Binder design against a Desulfococcaceae tetratricopeptide repeat protein

This site on a tetratricopeptide repeat protein from Desulfococcaceae posed a problem of mixed chemistry: leucines and a loop proline lay among charged and amide side chains, which are costly to strip of water without supplying new partners. All structures and binding effects described here were computed rather than measured, and may be mistaken.

Target sequence: MMRRLMLIALATFTFFVGASCSERRAEELFDTARLEERQNNPNHARQLYLELLKKYPDSAVAAEAQKRLQALSGNPGDQP

Starting binder: SDEERKRILERSIRDATETIKDAVSVLEDMEEAGDENEELIELLQQIIANDLKEIAAAKAALKELD

Co-folded model of the target and the binder:
């Protein structure tokens, strides 16, 4: 029992560390870009979203980053 | 076979990733140059959005083959 739990925990830890490295960096870029938007720094937010899409297009946050980038690029419904 | 399907899916992810990187590079260049061609910006962003969907679908399909 305990040896099986230790082996499962060790395998989970190893996988989590390796798999989370790029996903964590993508999440950090995303969170930073969201903070920049809240601080009214849209140019910085766009740069961070672009970097995220370039470096981590297969990340879980990439689709939402693209949506935020499109929203920052313009408000097409506001035109006369 | 499952091996061929995995290879096709992995190629699809690589191709979509390269297209996204190229489109982002163009958008970065346009921002640096102050180019406000709204039609091209929208097209590049549509290309990125479509390729992100392709990557997500291919990754989901790869998980089903495990």
């Amino acid at each position: 029992m305990m040896r099986r739990l230790m082996l499962i925990a060790l395998a989970t830890f190893t996988f989590f560390v390796g798999a989370s490295c790029s996903e964590r960096r993508a999440e950090e870029l995303f969170d930073t870009a969201r903070l920049e938007e809240r601080q009214n720094n849209p140019n910085h937010a766009r740069q961070l979203y672009l970097e995220l899409l370039k470096k981590y297009p297969d990340s879980a946050v990439a689709a939402e980053a693209q949506k935020r980038l499109q929203a920052l690029s313009g408000n097409p419904g506001d035109q006369p | 076979s499952d091996e061929e399907r995995k290879r096709i899916l992995e190629r699809s992810i690589r191709d979509a990733t390269e297209t996204i990187k190229d489109a982002v590079s163009v958008l970065e260049d346009m921002e640096e140059a102050g180019d406000e061609n709204e039609e091209l910006i929208e097209l590049l962003q549509q290309i990125i959005a479509n390729d992100l969907k392709e990557i997500a679908a291919a990754k989901a399909a790869l998980k089903e083959l495990d």

The starting binder, which served as the initial lead, laid two helices across the site. Each design added swaps to the current lead.

Design 1. Glu31Ile and Gln45Asn left the ranking about level with the start. On the binder's first helix, isoleucine gave up a salt bridge to target Arg46 and only grazed Leu50. On the second, the shorter Asn45 lost a hydrogen bond to target Ser73 but added one to Gln66. Neither lost contact appeared essential.

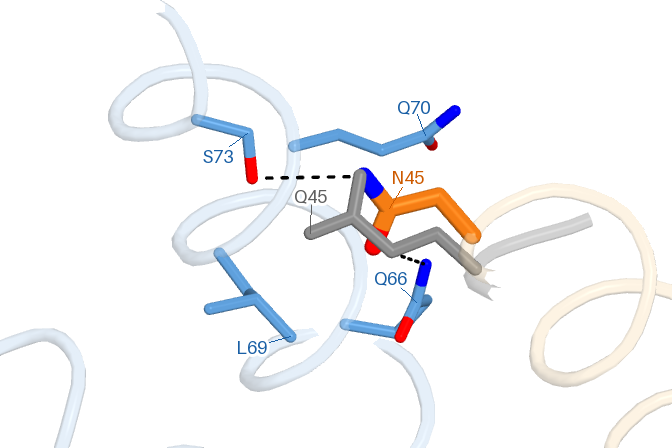
Gln45Asn is shown with the old side chain in gray, the new in orange, and target Gln66, Leu69, Gln70 and Ser73 in blue. In every panel, a dashed line is a polar contact in that particular model; some don't hold up in repeat predictions, and the text doesn't count them.

Design 2. Ile20Gln, Gln46Ser and Ile55Trp were predicted to diminish binding sharply. The isoleucines, one on each helix, had rested against target loop residues Pro57 and Asp58. The binder shifted, leaving all three new residues without stable contact. Added polarity or bulk may have spoiled the fit against the loop.

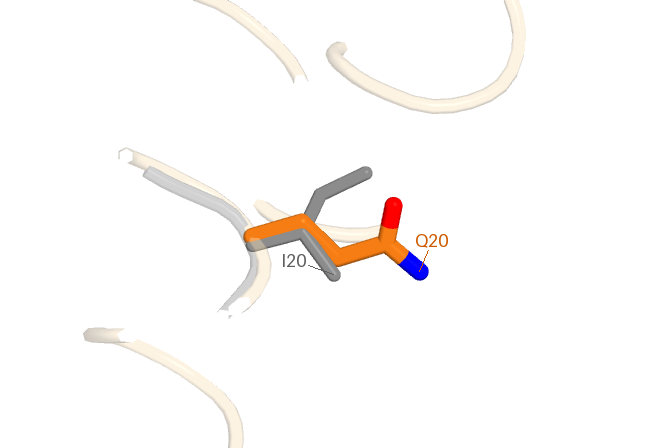
Ile20Gln, with the old binder overlaid on the new pose.

Design 3. With Glu28Lys and Glu31Tyr, the binder ranked much as before. These first-helix glutamates had formed salt bridges with target Lys54 and Arg46, and both bridges vanished as the binder docked differently. The contacts did not explain why the ranking held.

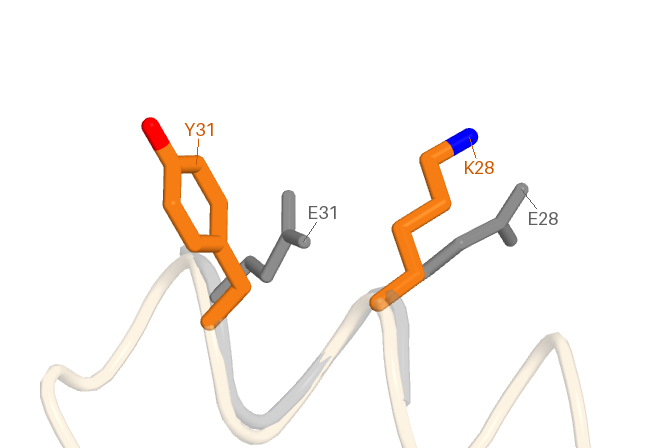
Glu31Tyr and Glu28Lys, with the old binder overlaid on the new pose.

Design 4. Glu31Gln and Lys59Asn made little difference to predicted binding. In another altered pose, the neutral amides kept neither the bridge to target Arg46 nor the hydrogen bond to the backbone of target Asp58, suggesting that both binder charges were dispensable.

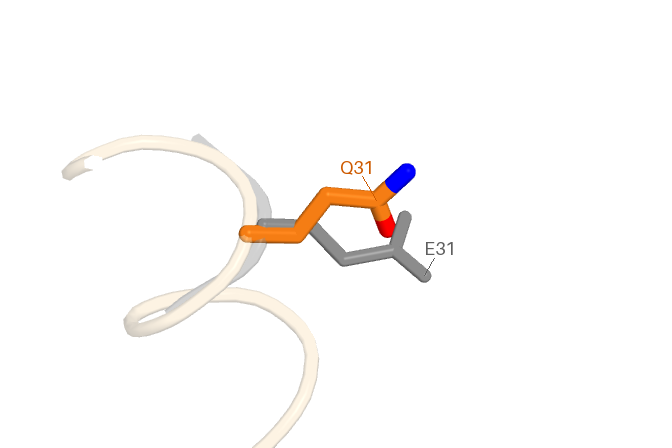
Glu31Gln, with the old binder overlaid on the new pose.

Design 5. The pairing of Ile20Val and Lys59Arg ranked lower than the current lead. Valine still met target Pro57, and arginine gained a salt bridge to Asp58, but binder Leu52 lost contact with target Leu53. The smaller valine may have loosened the neighboring hydrophobic packing.

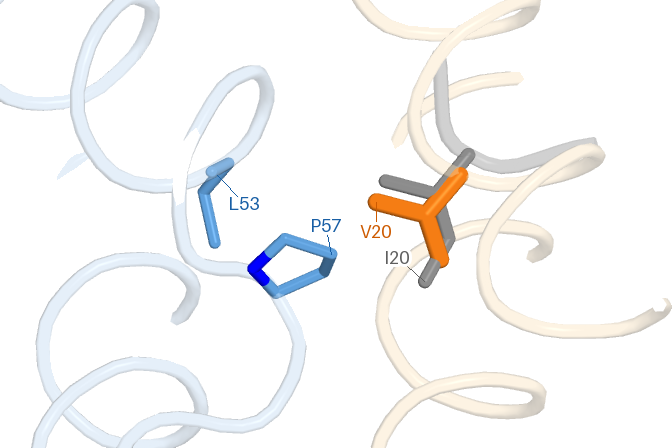
Ile20Val beside target Leu53 and Pro57.

Design 6. Gln46Lys, Leu52Ala and Lys59Arg ranked far lower, and the binder could not be placed reliably. Leu52, on its second helix, had nestled among target Leu53, Pro57, Ala62 and Gln66. Alanine's methyl group probably could not fill that space, although this swap was not tested alone.

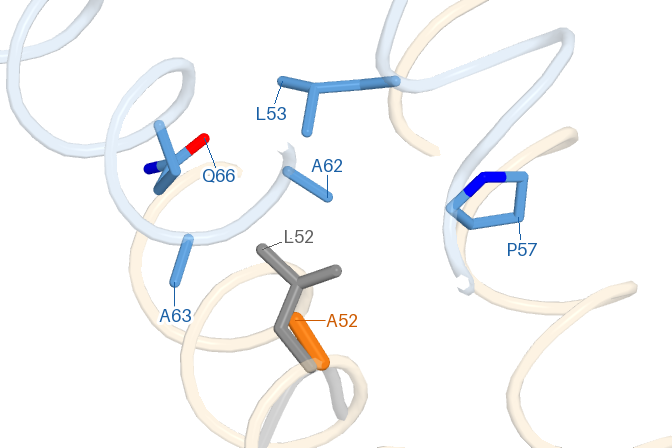
Leu52Ala overlaid on the earlier pose, among target Leu53, Pro57, Ala62, Ala63 and Gln66.

Design 7. After Glu42Lys, Lys59Arg and Asp66Gln, predicted binding was essentially unchanged. Binder positions 42 and 66 had no lasting target contact before or after, while Arg59 again traded a backbone hydrogen bond for a salt bridge with target Asp58. Arginine thus seemed tolerated, which cast suspicion on its companion swaps in designs 5 and 6.

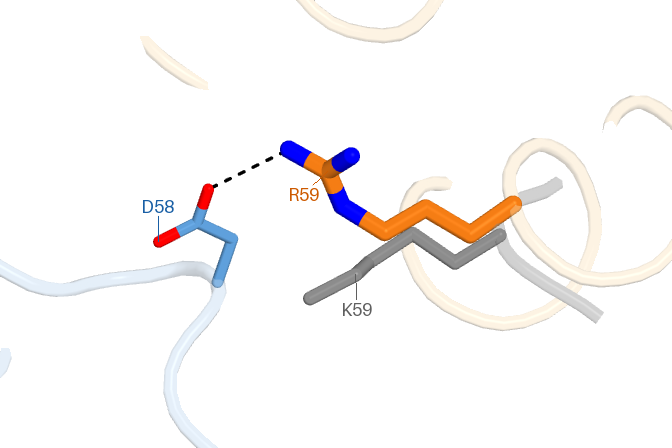
Lys59Arg beside target Asp58.

Design 8. Val24Asp with Lys59Tyr ranked alongside the current lead. Binder Val24 had touched target Leu50, Leu53 and Lys54, but the pose changed and neither new residue engaged the target steadily. Burying a charge against leucines is usually costly, which might account for the move but not for the level ranking.

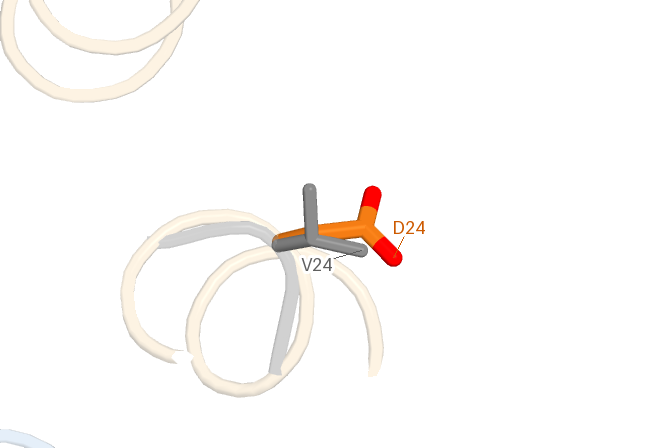
Val24Asp, with the old binder overlaid on the new pose.

Design 9. The first-helix swaps Leu9Tyr and Lys21Ser scarcely moved the ranking. Position 9 stayed off the interface. Ser21 lost most of the lysine's packing against target Lys54, while binder Ser25 gained a hydrogen bond to that residue, perhaps compensating.

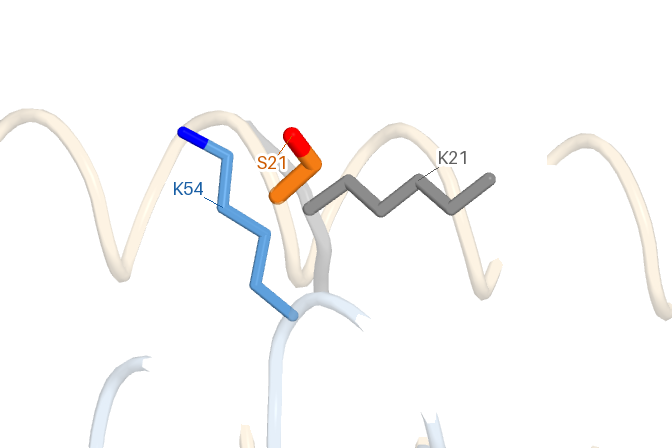
Lys21Ser beside target Lys54.

Design 10. Val24Ile and Ala49Ile were predicted neither to boost nor to diminish binding appreciably. Val24 had sat on the target's leucine patch, and Ala49 had brushed target Gln66. Neither isoleucine held a contact in the new pose, possibly because the extra bulk did not fit the old one.

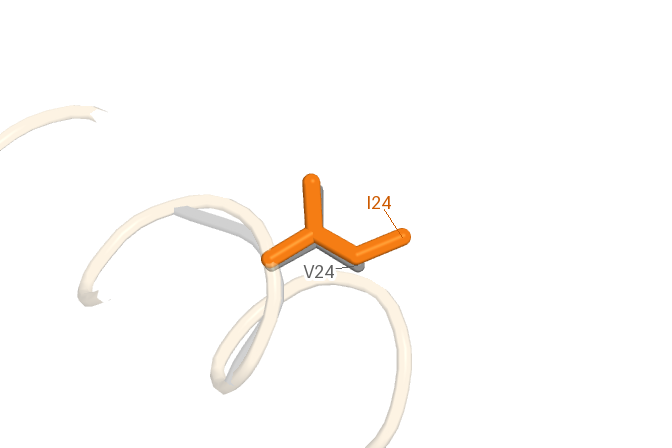
Val24Ile, with the old binder overlaid on the new pose.

Design 11. Gln45Thr, Ile48Ser and Ile55Trp, all on the second helix, ranked far lower. No dependable pose emerged. Gln45 had reached target Gln66, Gln70 and Ser73, Ile48 had covered Leu53 and Gln66, and Ile55 had met Asp58. Lost hydrophobic cover was a plausible cause, as was the bulky tryptophan shared with design 2.

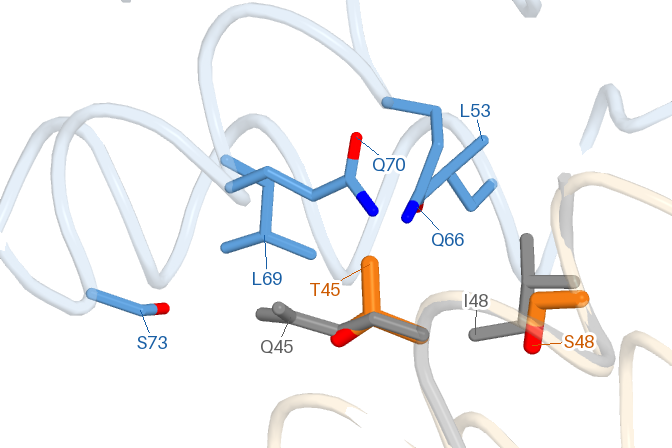
Gln45Thr and Ile48Ser overlaid on the earlier pose, with target Leu53, Gln66, Leu69, Gln70 and Ser73.

Design 12. Leu27Val plus Glu28Asn was predicted to diminish binding greatly, leaving the pose uncertain. Both original residues had leaned on target Leu50, and Glu28 had also paired with Lys54. Since design 3 had tolerated losing that glutamate, albeit in another pose, shortening Leu27 or the combination seemed the likelier cause.

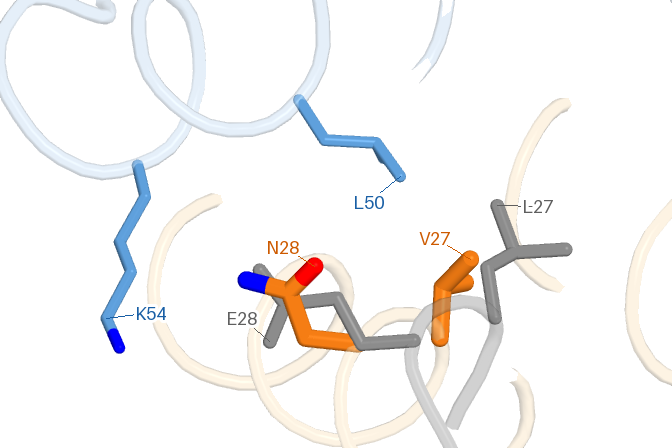
Glu28Asn and Leu27Val beside target Leu50 and Lys54.

Design 13. Ser25Asp and Gln45Ile ranked higher, and both were carried forward in the current lead. Asp25 turned a glancing contact with target Lys54 into a salt bridge. Ile45 lost the hydrogen bond to target Ser73 but reached Leu69, keeping the Gln70 contact and the backbone hydrogen bond with Gln66. Binder Ala49 settled against target Gln66, while Glu28 left target Leu50 and Glu31 lost its bridge to Arg46. Charge pairing, nonpolar packing or both could have supplied the gain.

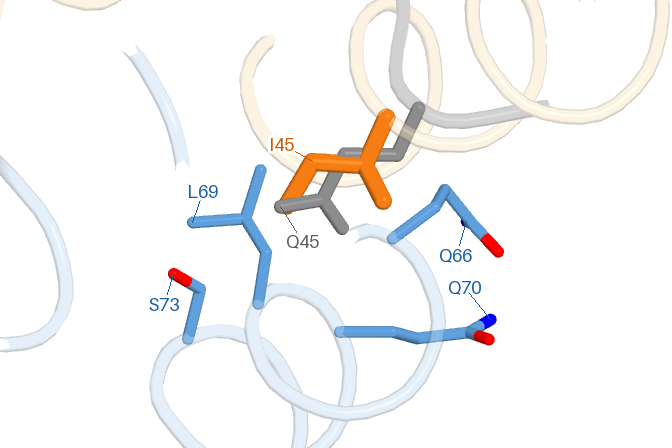
Gln45Ile beside target Gln66, Leu69, Gln70 and Ser73.

Design 14. Thr17Arg, Glu42Ala and Lys59Asn were predicted to boost binding further, and all joined the current lead. On the first helix, Arg17 kept threonine's contact with target Pro57 and added a salt bridge to Asp58. Asn59 only skimmed Asp58, losing lysine's hydrogen bond, position 42 remained unengaged, and binder Ile48 lost contact with target Gln66. Arginine's reach and charge offered the likeliest explanation, though no design isolated it.

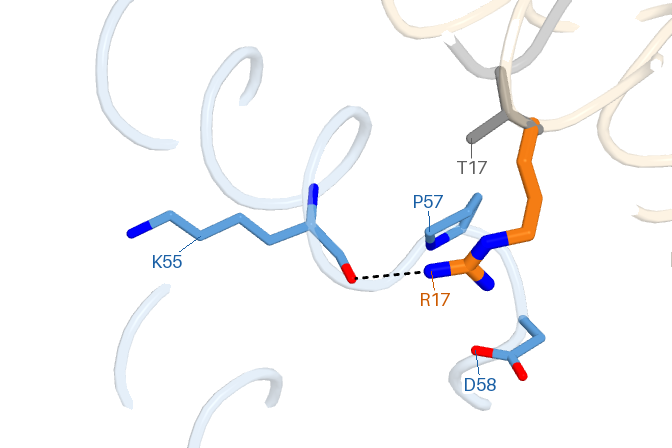
Thr17Arg beside target Lys55, Pro57 and Asp58.

Design 15. Glu31Leu, Glu36Asp and Ile47Thr ranked far lower than design 14, with no trustworthy pose. Glu31 had only lightly touched target Asn43, Arg46 and Gln47, while the binder's loop residue Glu36 and second-helix Ile47 had made no stable target contact. Lost contacts therefore explained little; threonine may instead have weakened the binder's own fold.

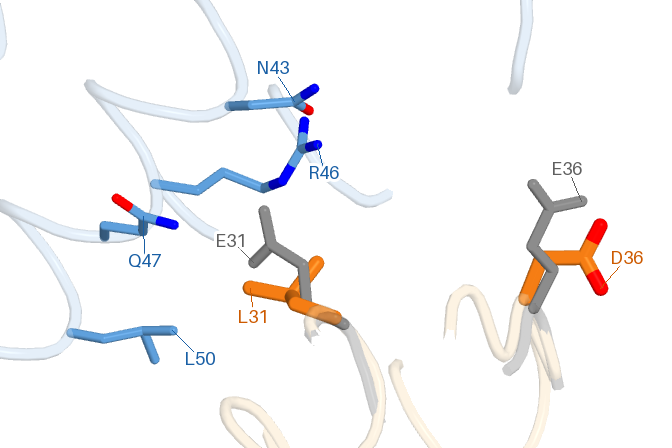
Glu31Leu and Glu36Asp overlaid on the earlier pose, with target Asn43, Arg46, Gln47 and Leu50.

Design 16. Glu31Leu with Lys63Ala ranked about even with the current lead. Leu31 lay against target Arg46, binder Glu28 regained target Leu50, and position 63 stayed clear of the interface. Leucine's tolerance here suggested that the drop in design 15 involved Glu36Asp, Ile47Thr or both.

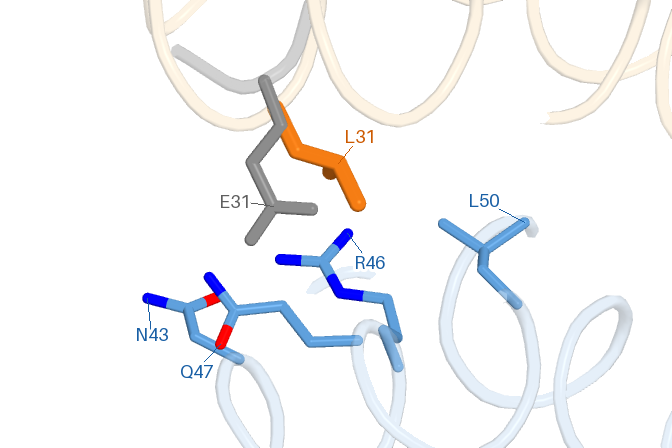
Glu31Leu beside target Asn43, Arg46, Gln47 and Leu50.

Design 14 was the best overall. Carrying Thr17Arg, Ser25Asp, Glu42Ala, Gln45Ile and Lys59Asn, it ranked far higher than the start and had a confidently predicted interface.

Final binder: SDEERKRILERSIRDARETIKDAVDVLEDMEEAGDENEELIALLIQIIANDLKEIAAANAALKELD

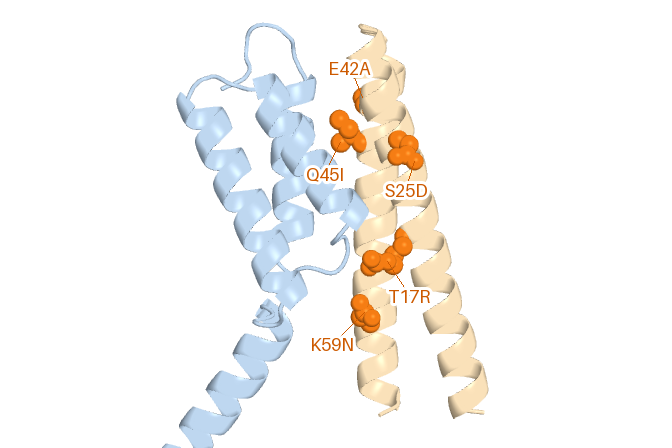
The final complex, with the target in pale blue, the binder in pale orange and side chains changed from the start as orange spheres.

The predictions favored a hydrophobic center with complementary charges around it. Binder Ile20, Val24, Leu27 and Ile48 covered target Leu50 and Leu53, while Leu52 and Ile55 fitted against the target's Pro57 loop and Ile45 extended the packing to Leu69. Acidic side chains at binder positions 25 and 28 paired with target Lys54, and arginine at 17 paired with target Asp58. Binder positions 31 and 59 accepted varied chemistry. The predictions disfavored combinations with smaller or more polar residues at binder positions 20, 27, 47, 48 or 52, or tryptophan at 55, although each of these warnings came from swaps made in groups.